# Editing a nanobody against an antibiotic biosynthesis monooxygenase

A phenylalanine sits on a target helix, with small alanines, threonines and charged side chains nearby. This patch belongs to an antibiotic biosynthesis monooxygenase from Actinomycetota, possibly one domain of the full protein. Structures and outcomes here come from computational prediction, with no assay behind them.

Target: MPTLRIEHPITDYQTWRGAFDSFAPAREKAGVQQHRILLPVDDQQYVTVDLDFATIEAAQRFRAFLETTVWSDPDRAPALAGTPRTRILTPPDSDR

Starting nanobody: EVQLVESGGGLVQAGGSLRLSCVASGIDSPLDNAAWYRQPPGNERDWVATIFFDFPVYADSVKGRFTVSRDNAKNTLYLQMNSLEPEDTATYYCWDTDNGIWGQGTLVTVSS

Backbone model:
């Protein structure tokens, strides 16, 4: 199951969480099956988010939406305090 | 060859309405992740609205006045613009996010 991992600096978690929650319908349309929000123990002004998808294509399409519509607009990403870093990750094959 | 062609621009009085269309040709994929941008005279291109499948997102300056929609059967993206203001004067561009393609633009002029 592919995972879109997103991480970036934030101004504060509560502002970031409000924006994150406002896009729940977009995540549902994108086919996000579950999400995990984690903060570094040594940096509470930085967020990591994992979004799980059924396919790599779905993860790629949602990332493009975030890049072009959400992260490019301060009104849609009010807590964004630096450039997001992303990776699309898959589990290793079972015979690793 | 893939193209996006906008139409429906023109001159309209403040308070008026226009509907823009963006037709994709030369591709067989739907406009599932697409957007409208506008470039006011002498300014940078600004984001106006995005549609991601059936989920629309709007810039604050147009929220409540503009509606983005699409018709998959016609491979067409629409922008319904109501309560137009002189500040909405710009060349409007369609953008296909999945294919990274811009349209040619259609000019909207709103007179006071």
């Amino acid at each position: 199951m592919p995972t879109l991992r997103i991480e970036h600096p934030i101004t504060d978690y509560q502002t970031w969480r409000g924006a994150f929650d406002s896009f729940a319908p977009a995540r549902e349309k994108a086919g996000v099956q579950q999400h995990r929000i984690l903060l570094p123990v040594d940096d509470q002004q930085y967020v990591t988010v994992d979004l799980d998808f059924a396919t790599i294509e779905a993860a790629q399409r949602f990332r493009a939406f975030l890049e072009t519509t959400v992260w490019s607009d301060p009104d849609r990403a009010p807590a964004l305090a630096g450039t997001p870093r992303t990776r699309i990750l898959t589990p290793p094959d079972s015979d690793r | 060859e893939v193209q996006l062609v906008e139409s429906g621009g023109g001159l309209v009085q403040a308070g008026g309405s226009l509907r823009l269309s963006c037709v994709a040709s030369g591709i067989d994929s739907p406009l599932d992740n697409a957007a409208w941008y506008r470039q006011p005279p002498g300014n940078e291109r600004d984001w106006v609205a995005t549609i991601f499948f059936d989920f629309p997102v709007y810039a604050d300056s147009v929220k409540g006045r503009f509606t983005v929609s699409r018709d998959n059967a016609k491979n067409t993206l629409y922008l319904q613009m109501n309560s137009l203001e002189p500040e909405d004067t710009a060349t409007y561009y369609c953008w296909d996010t999945d294919n990274g393609i811009w349209g040619q633009g259609t000019l909207v002029t709103v007179s006071s």

Numbering is sequential along each chain, not by an antibody scheme. The phenylalanine is target F65, and the nanobody meets it with CDR2 residues T50, F52, F55 and V57. Every edit is in the nanobody, and each mutant is compared with the template, the best design so far.

## V57→I / Y58→I

These CDR2 edits are predicted to be harmful. In the template, V57 rests against target F65, T69 and R76, while the Y58 backbone hydrogen-bonds to R76. The mutant cannot be placed reliably, so its contacts are unknown.

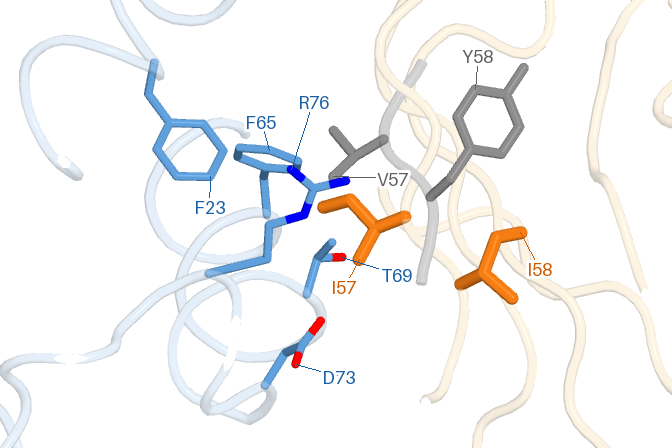
V57→I / Y58→I near target F65, T69 and R76, with old side chains gray, new ones orange and target residues blue. Throughout, dashed lines are the polar contacts of just the one model drawn; some don't hold up in repeat predictions, and the text doesn't count them.

## V57→I

Alone, V57→I is also predicted to bind worse, again with an uncertain placement. Isoleucine adds just one carbon, which suggests little spare room beside target F65 and T69.

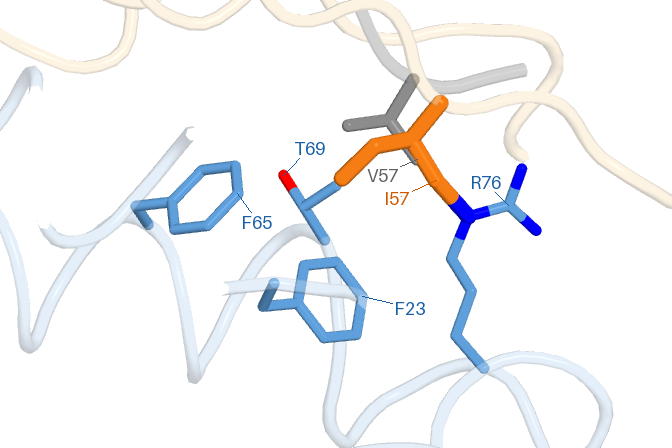
V57→I with target F23, F65, T69 and R76.

## F55→S / T97→N

The mutant is predicted to bind worse. F55 covers target F23, P25, A26 and F65, and T97 in CDR3 touches A64. Polar replacements plausibly suit these nonpolar surfaces poorly, but no dependable structure confirms it.

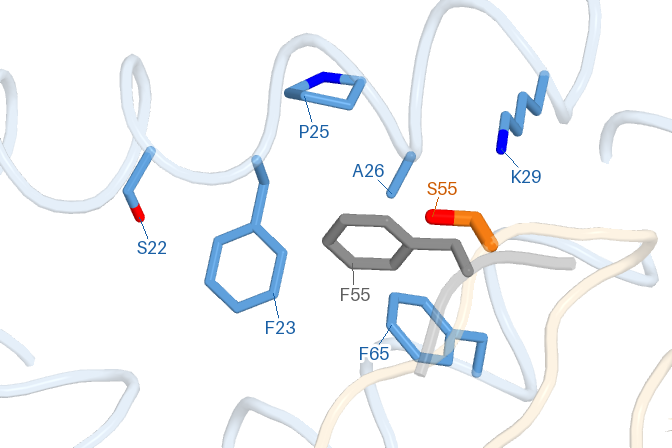
F55→S beside target F23, P25, A26 and F65.

## D54→P / F55→A / T97→N

Predicted binding falls, and the docking is unresolved. Alanine removes the F55 ring, while proline constrains CDR2 and deletes an acid near target K29. Any of the three edits could be responsible.

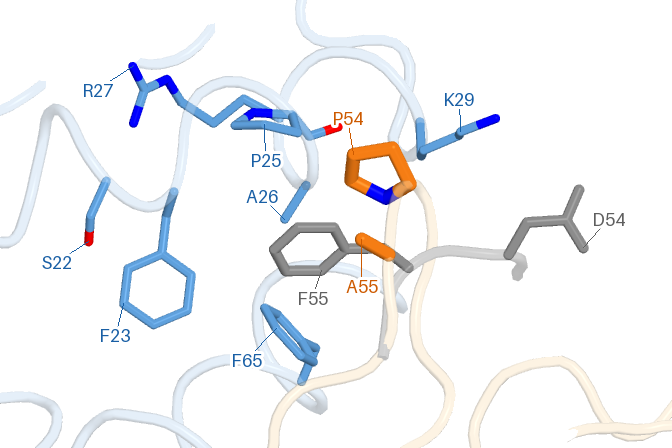
D54→P / F55→A laid onto the earlier pose, near target P25, A26 and K29.

## S29→A / D32→E / P56→I

This combination is predicted to be harmful and yields no trustworthy pose. In CDR1, D32 only grazes target R61; S29 and CDR2's P56 have no lasting target contact. The contacts do not explain the loss.

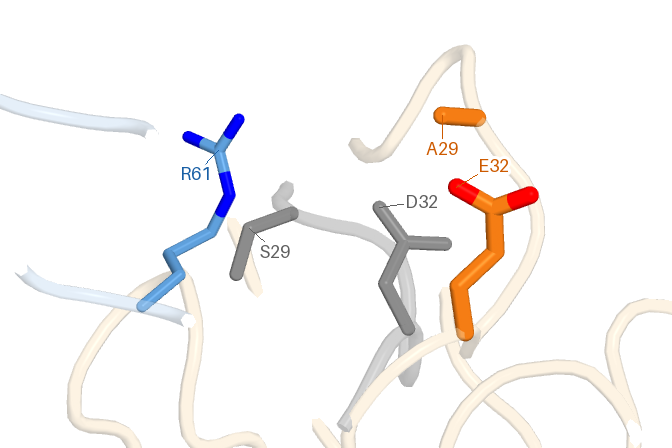
S29→A / D32→E with target R61.

## F53→M / D54→Y / F55→W / A59→L

Together, these CDR2 edits are predicted to bind worse. F53, D54 and A59 lie at the fringe, near target K29, R61 and R76. Added bulk may crowd the loop, though the modelled complex is too uncertain to tell.

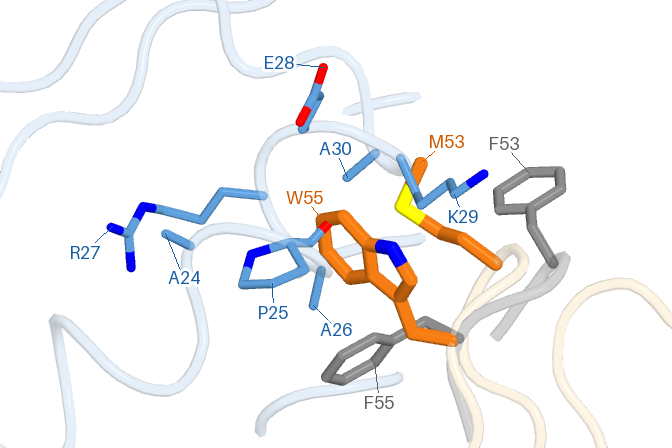
F53→M / F55→W laid onto the earlier pose, by target P25, A26, K29 and A30.

## N33→L / V57→T

The pair is predicted to be harmless but no improvement. In CDR1, L33 settles against target R61, A64 and F65, which asparagine only brushed. T57 keeps T69 but loses F65 and R76. Nanobody F53 gains A30 and T97 loses A64, so gains and losses may cancel. The starting design remains the template.

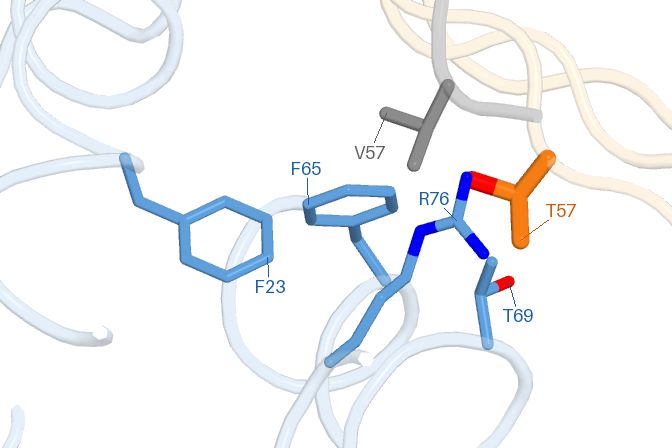
V57→T among target F23, F65, T69 and R76.

## T50→L

T50→L is predicted to be harmful. Threonine touches target F65 and hydrogen-bonds to T69. Leucine is larger and has no hydroxyl, and either difference could explain why the mutant finds no settled position.

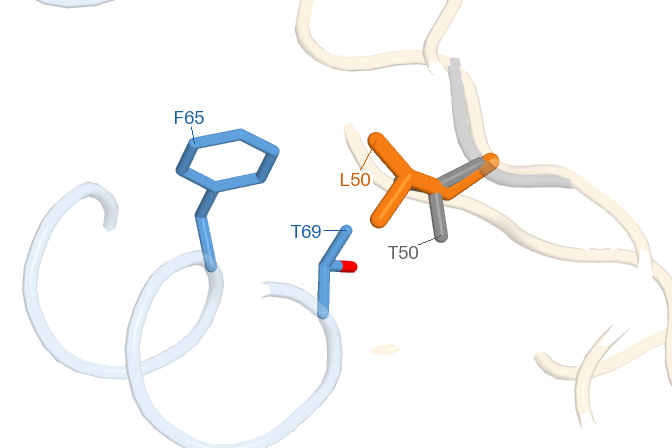
T50→L laid onto the earlier pose, against target F65 and T69.

## N33→M / T50→E / A59→I

The trio is predicted to bind worse, with no reliable pose. N33 and A59 make only glancing contacts, whereas glutamate at 50 would bring a charge beside target F65. As with leucine, the site may prefer something compact.

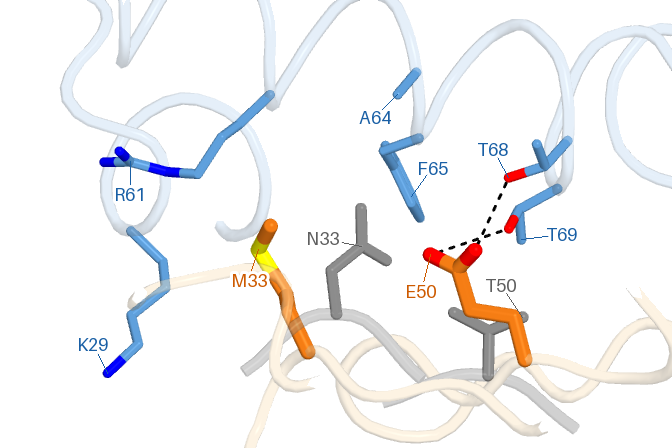
N33→M / T50→E near target R61, A64, F65 and T69.

## F52→W

Tryptophan here is predicted to be harmful. F52 nestles against target A30, F62 and F65, where a larger ring system may not fit. The mutant's own placement is uncertain.

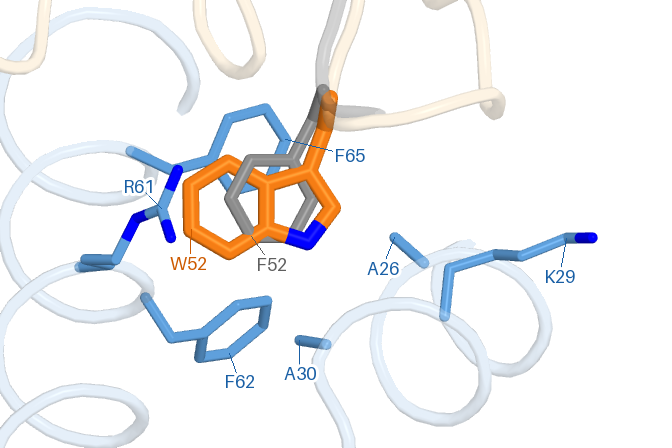
F52→W facing target A30, F62 and F65.

## F52→T / F55→L / D98→E

Binding is predicted to be worse. Two aromatic rings leave the nonpolar patch at once, and the CDR3 acid touching target R61 lengthens. Without a credible pose, the effects cannot be separated.

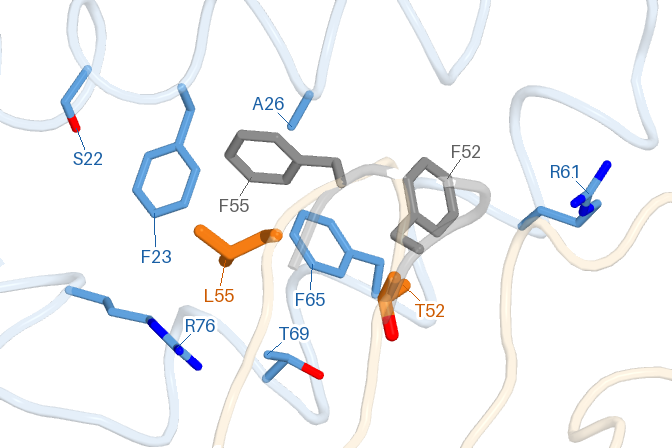
F52→T / F55→L near target F23, A26 and F65.

## F52→G

This mutant is predicted to bind better and becomes the template. Glycine scarcely reaches target F65, but the nanobody shifts. F53 now lies against A26 and A30 as well as F62 and F65, and N33 hydrogen-bonds to the R61 backbone. W47 loses T69, and T50 loses both F65 and its hydrogen bond. The gain probably comes from the new arrangement, in which the neighboring ring fills the vacated space.

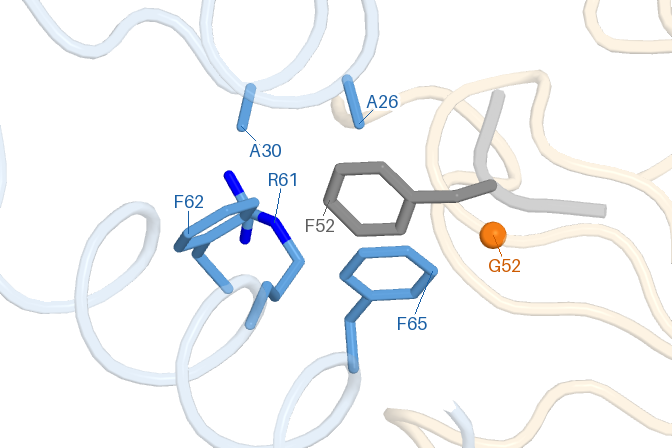
F52→G with target A26, A30, R61, F62 and F65.

## G52→F / F53→Y / F55→L

These edits are predicted to be helpful, and all are carried forward. The pose shifts again, with the restored F52 contacting target A26, K29, A30, R61, F62 and F65. Y53 withdraws to K29 and R61, hydrogen-bonding to the latter. L55 covers P25 and A26, where F55 had been touching F23, F65 and R76.

Framework Y37 gains T68 and W47 gains T69 and D73, while V57 loses R76. F55→L also appeared in a losing mutant, so its value may depend on its neighbors.

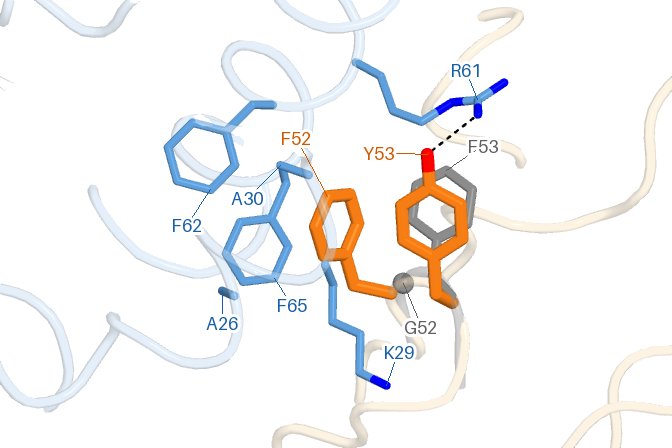
G52→F / F53→Y, with the old binder laid onto the new pose, by target K29, A30, R61, F62 and F65.

## D32→E / W95→S

The pair is predicted to bind better and joins the template. E32 touches target R61 but lacks the salt bridge D32 had by now formed. In CDR3, S95 gives up tryptophan's faint contact with T68. Y53 gains A30 and T97 gains T68, while Y37 loses T68, W47 loses D73 and F52 loses K29. These exchanges do not clearly explain the improvement.

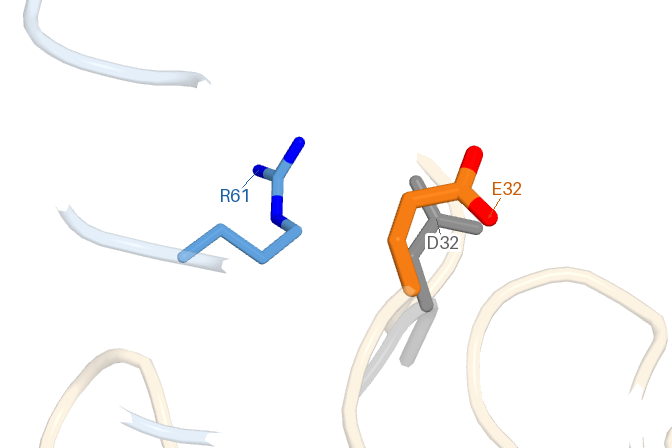
D32→E beside target R61.

## D28→G / P56→L / T97→F

Predicted binding improves, making this the template. F97 keeps threonine's contacts with target A64 and T68 and also reaches F65. W47 regains D73, although E32 loses R61 and N33 loses R61 and F65. Positions 28 and 56 have no steady target contact before or after. Extra nonpolar coverage at 97 is a plausible cause, but is not isolated.

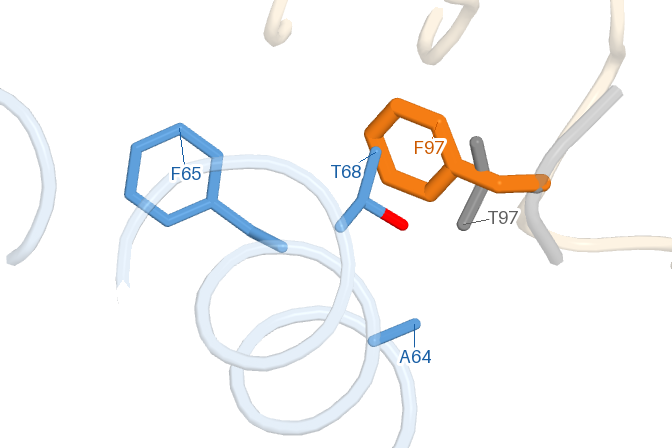
T97→F against target A64, F65 and T68.

## V57→T / F97→S / D98→Q

This mutant is predicted to bind far worse, and its docking is unresolved. V57 touched target T69, F97 covered A64, F65 and T68, and D98 lay against R61. Since V57→T was tolerated earlier alongside N33→L, suspicion falls more on the lost ring and lost charge. The template is unchanged.

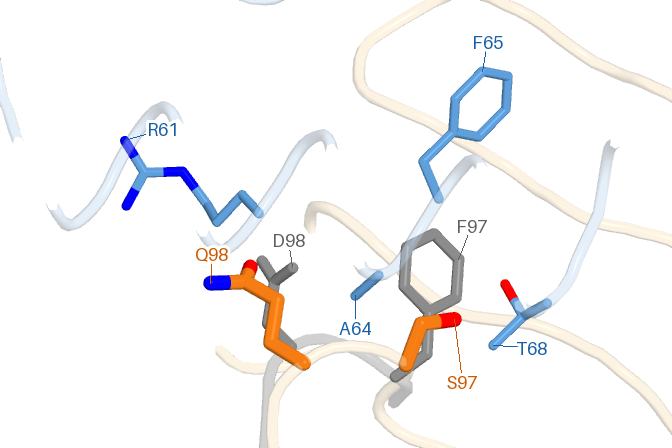
F97→S / D98→Q near target R61, A64, F65 and T68.

## P30→D / F97→I / N99→R / G100→K

The four edits are predicted to be helpful and are kept. K100 in CDR3 forms a salt bridge with target E67, where glycine offered nothing. I97 holds A64 and T68 but lets go of F65, which V57 now touches. E32 forms a salt bridge with R61, and F52 gains contact there too. D30 and R99, like their predecessors, make no steady target contact. The new charge pairs may explain the gain, though no edit is tested alone.

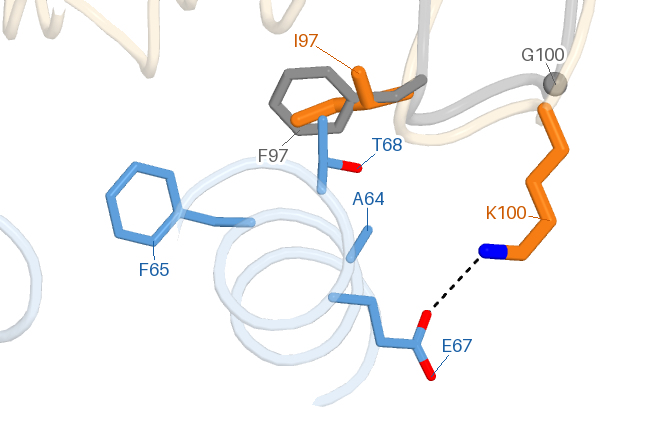
F97→I / G100→K with target A64, F65, E67 and T68.

## What the target wants

The last mutant is the best overall, with a confidently modelled interface, and is predicted to bind far better than the start.

Final nanobody: EVQLVESGGGLVQAGGSLRLSCVASGIGSDLENAAWYRQPPGNERDWVATIFYDLLVYADSVKGRFTVSRDNAKNTLYLQMNSLEPEDTATYYCSDIDRKIWGQGTLVTVSS

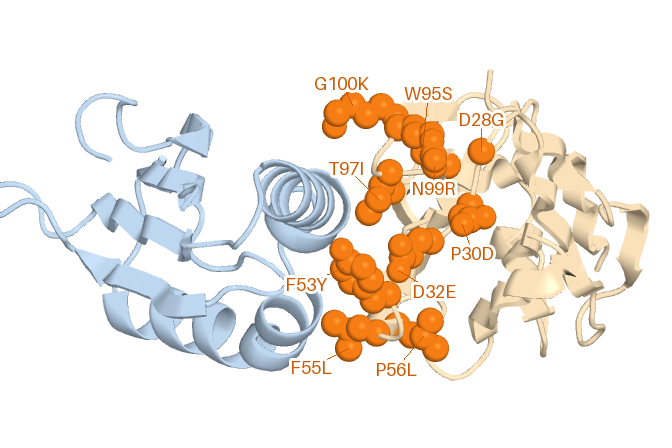
The final complex, target pale blue and nanobody pale orange, with side chains that differ from the start as orange spheres.

The predictions favor a nonpolar center built around target F65. A phenylalanine from CDR2, finally at position 52, covers A30, F62 and F65. Compact T50 and V57 sit against F65 and T69, with T50 supplying a hydrogen bond. L55 covers A26, W47 meets T69 and D73, and a hydrophobic side chain at 97, isoleucine or phenylalanine, suits A64 and T68.

At the rim, the models favor complementary charges: nanobody E32 and D98 against target R61, D54 against K29, D60 against R76, and K100 against E67. The Y58 backbone also holds R76. Like charges remain close, nanobody D60 by target D75 and K63 by R76, and are untested.

The predictions argue against enlarging positions 50, 52 or 57. Serine or alanine at 55 and serine or asparagine at 97 also look unfavorable, although each appears only alongside other edits.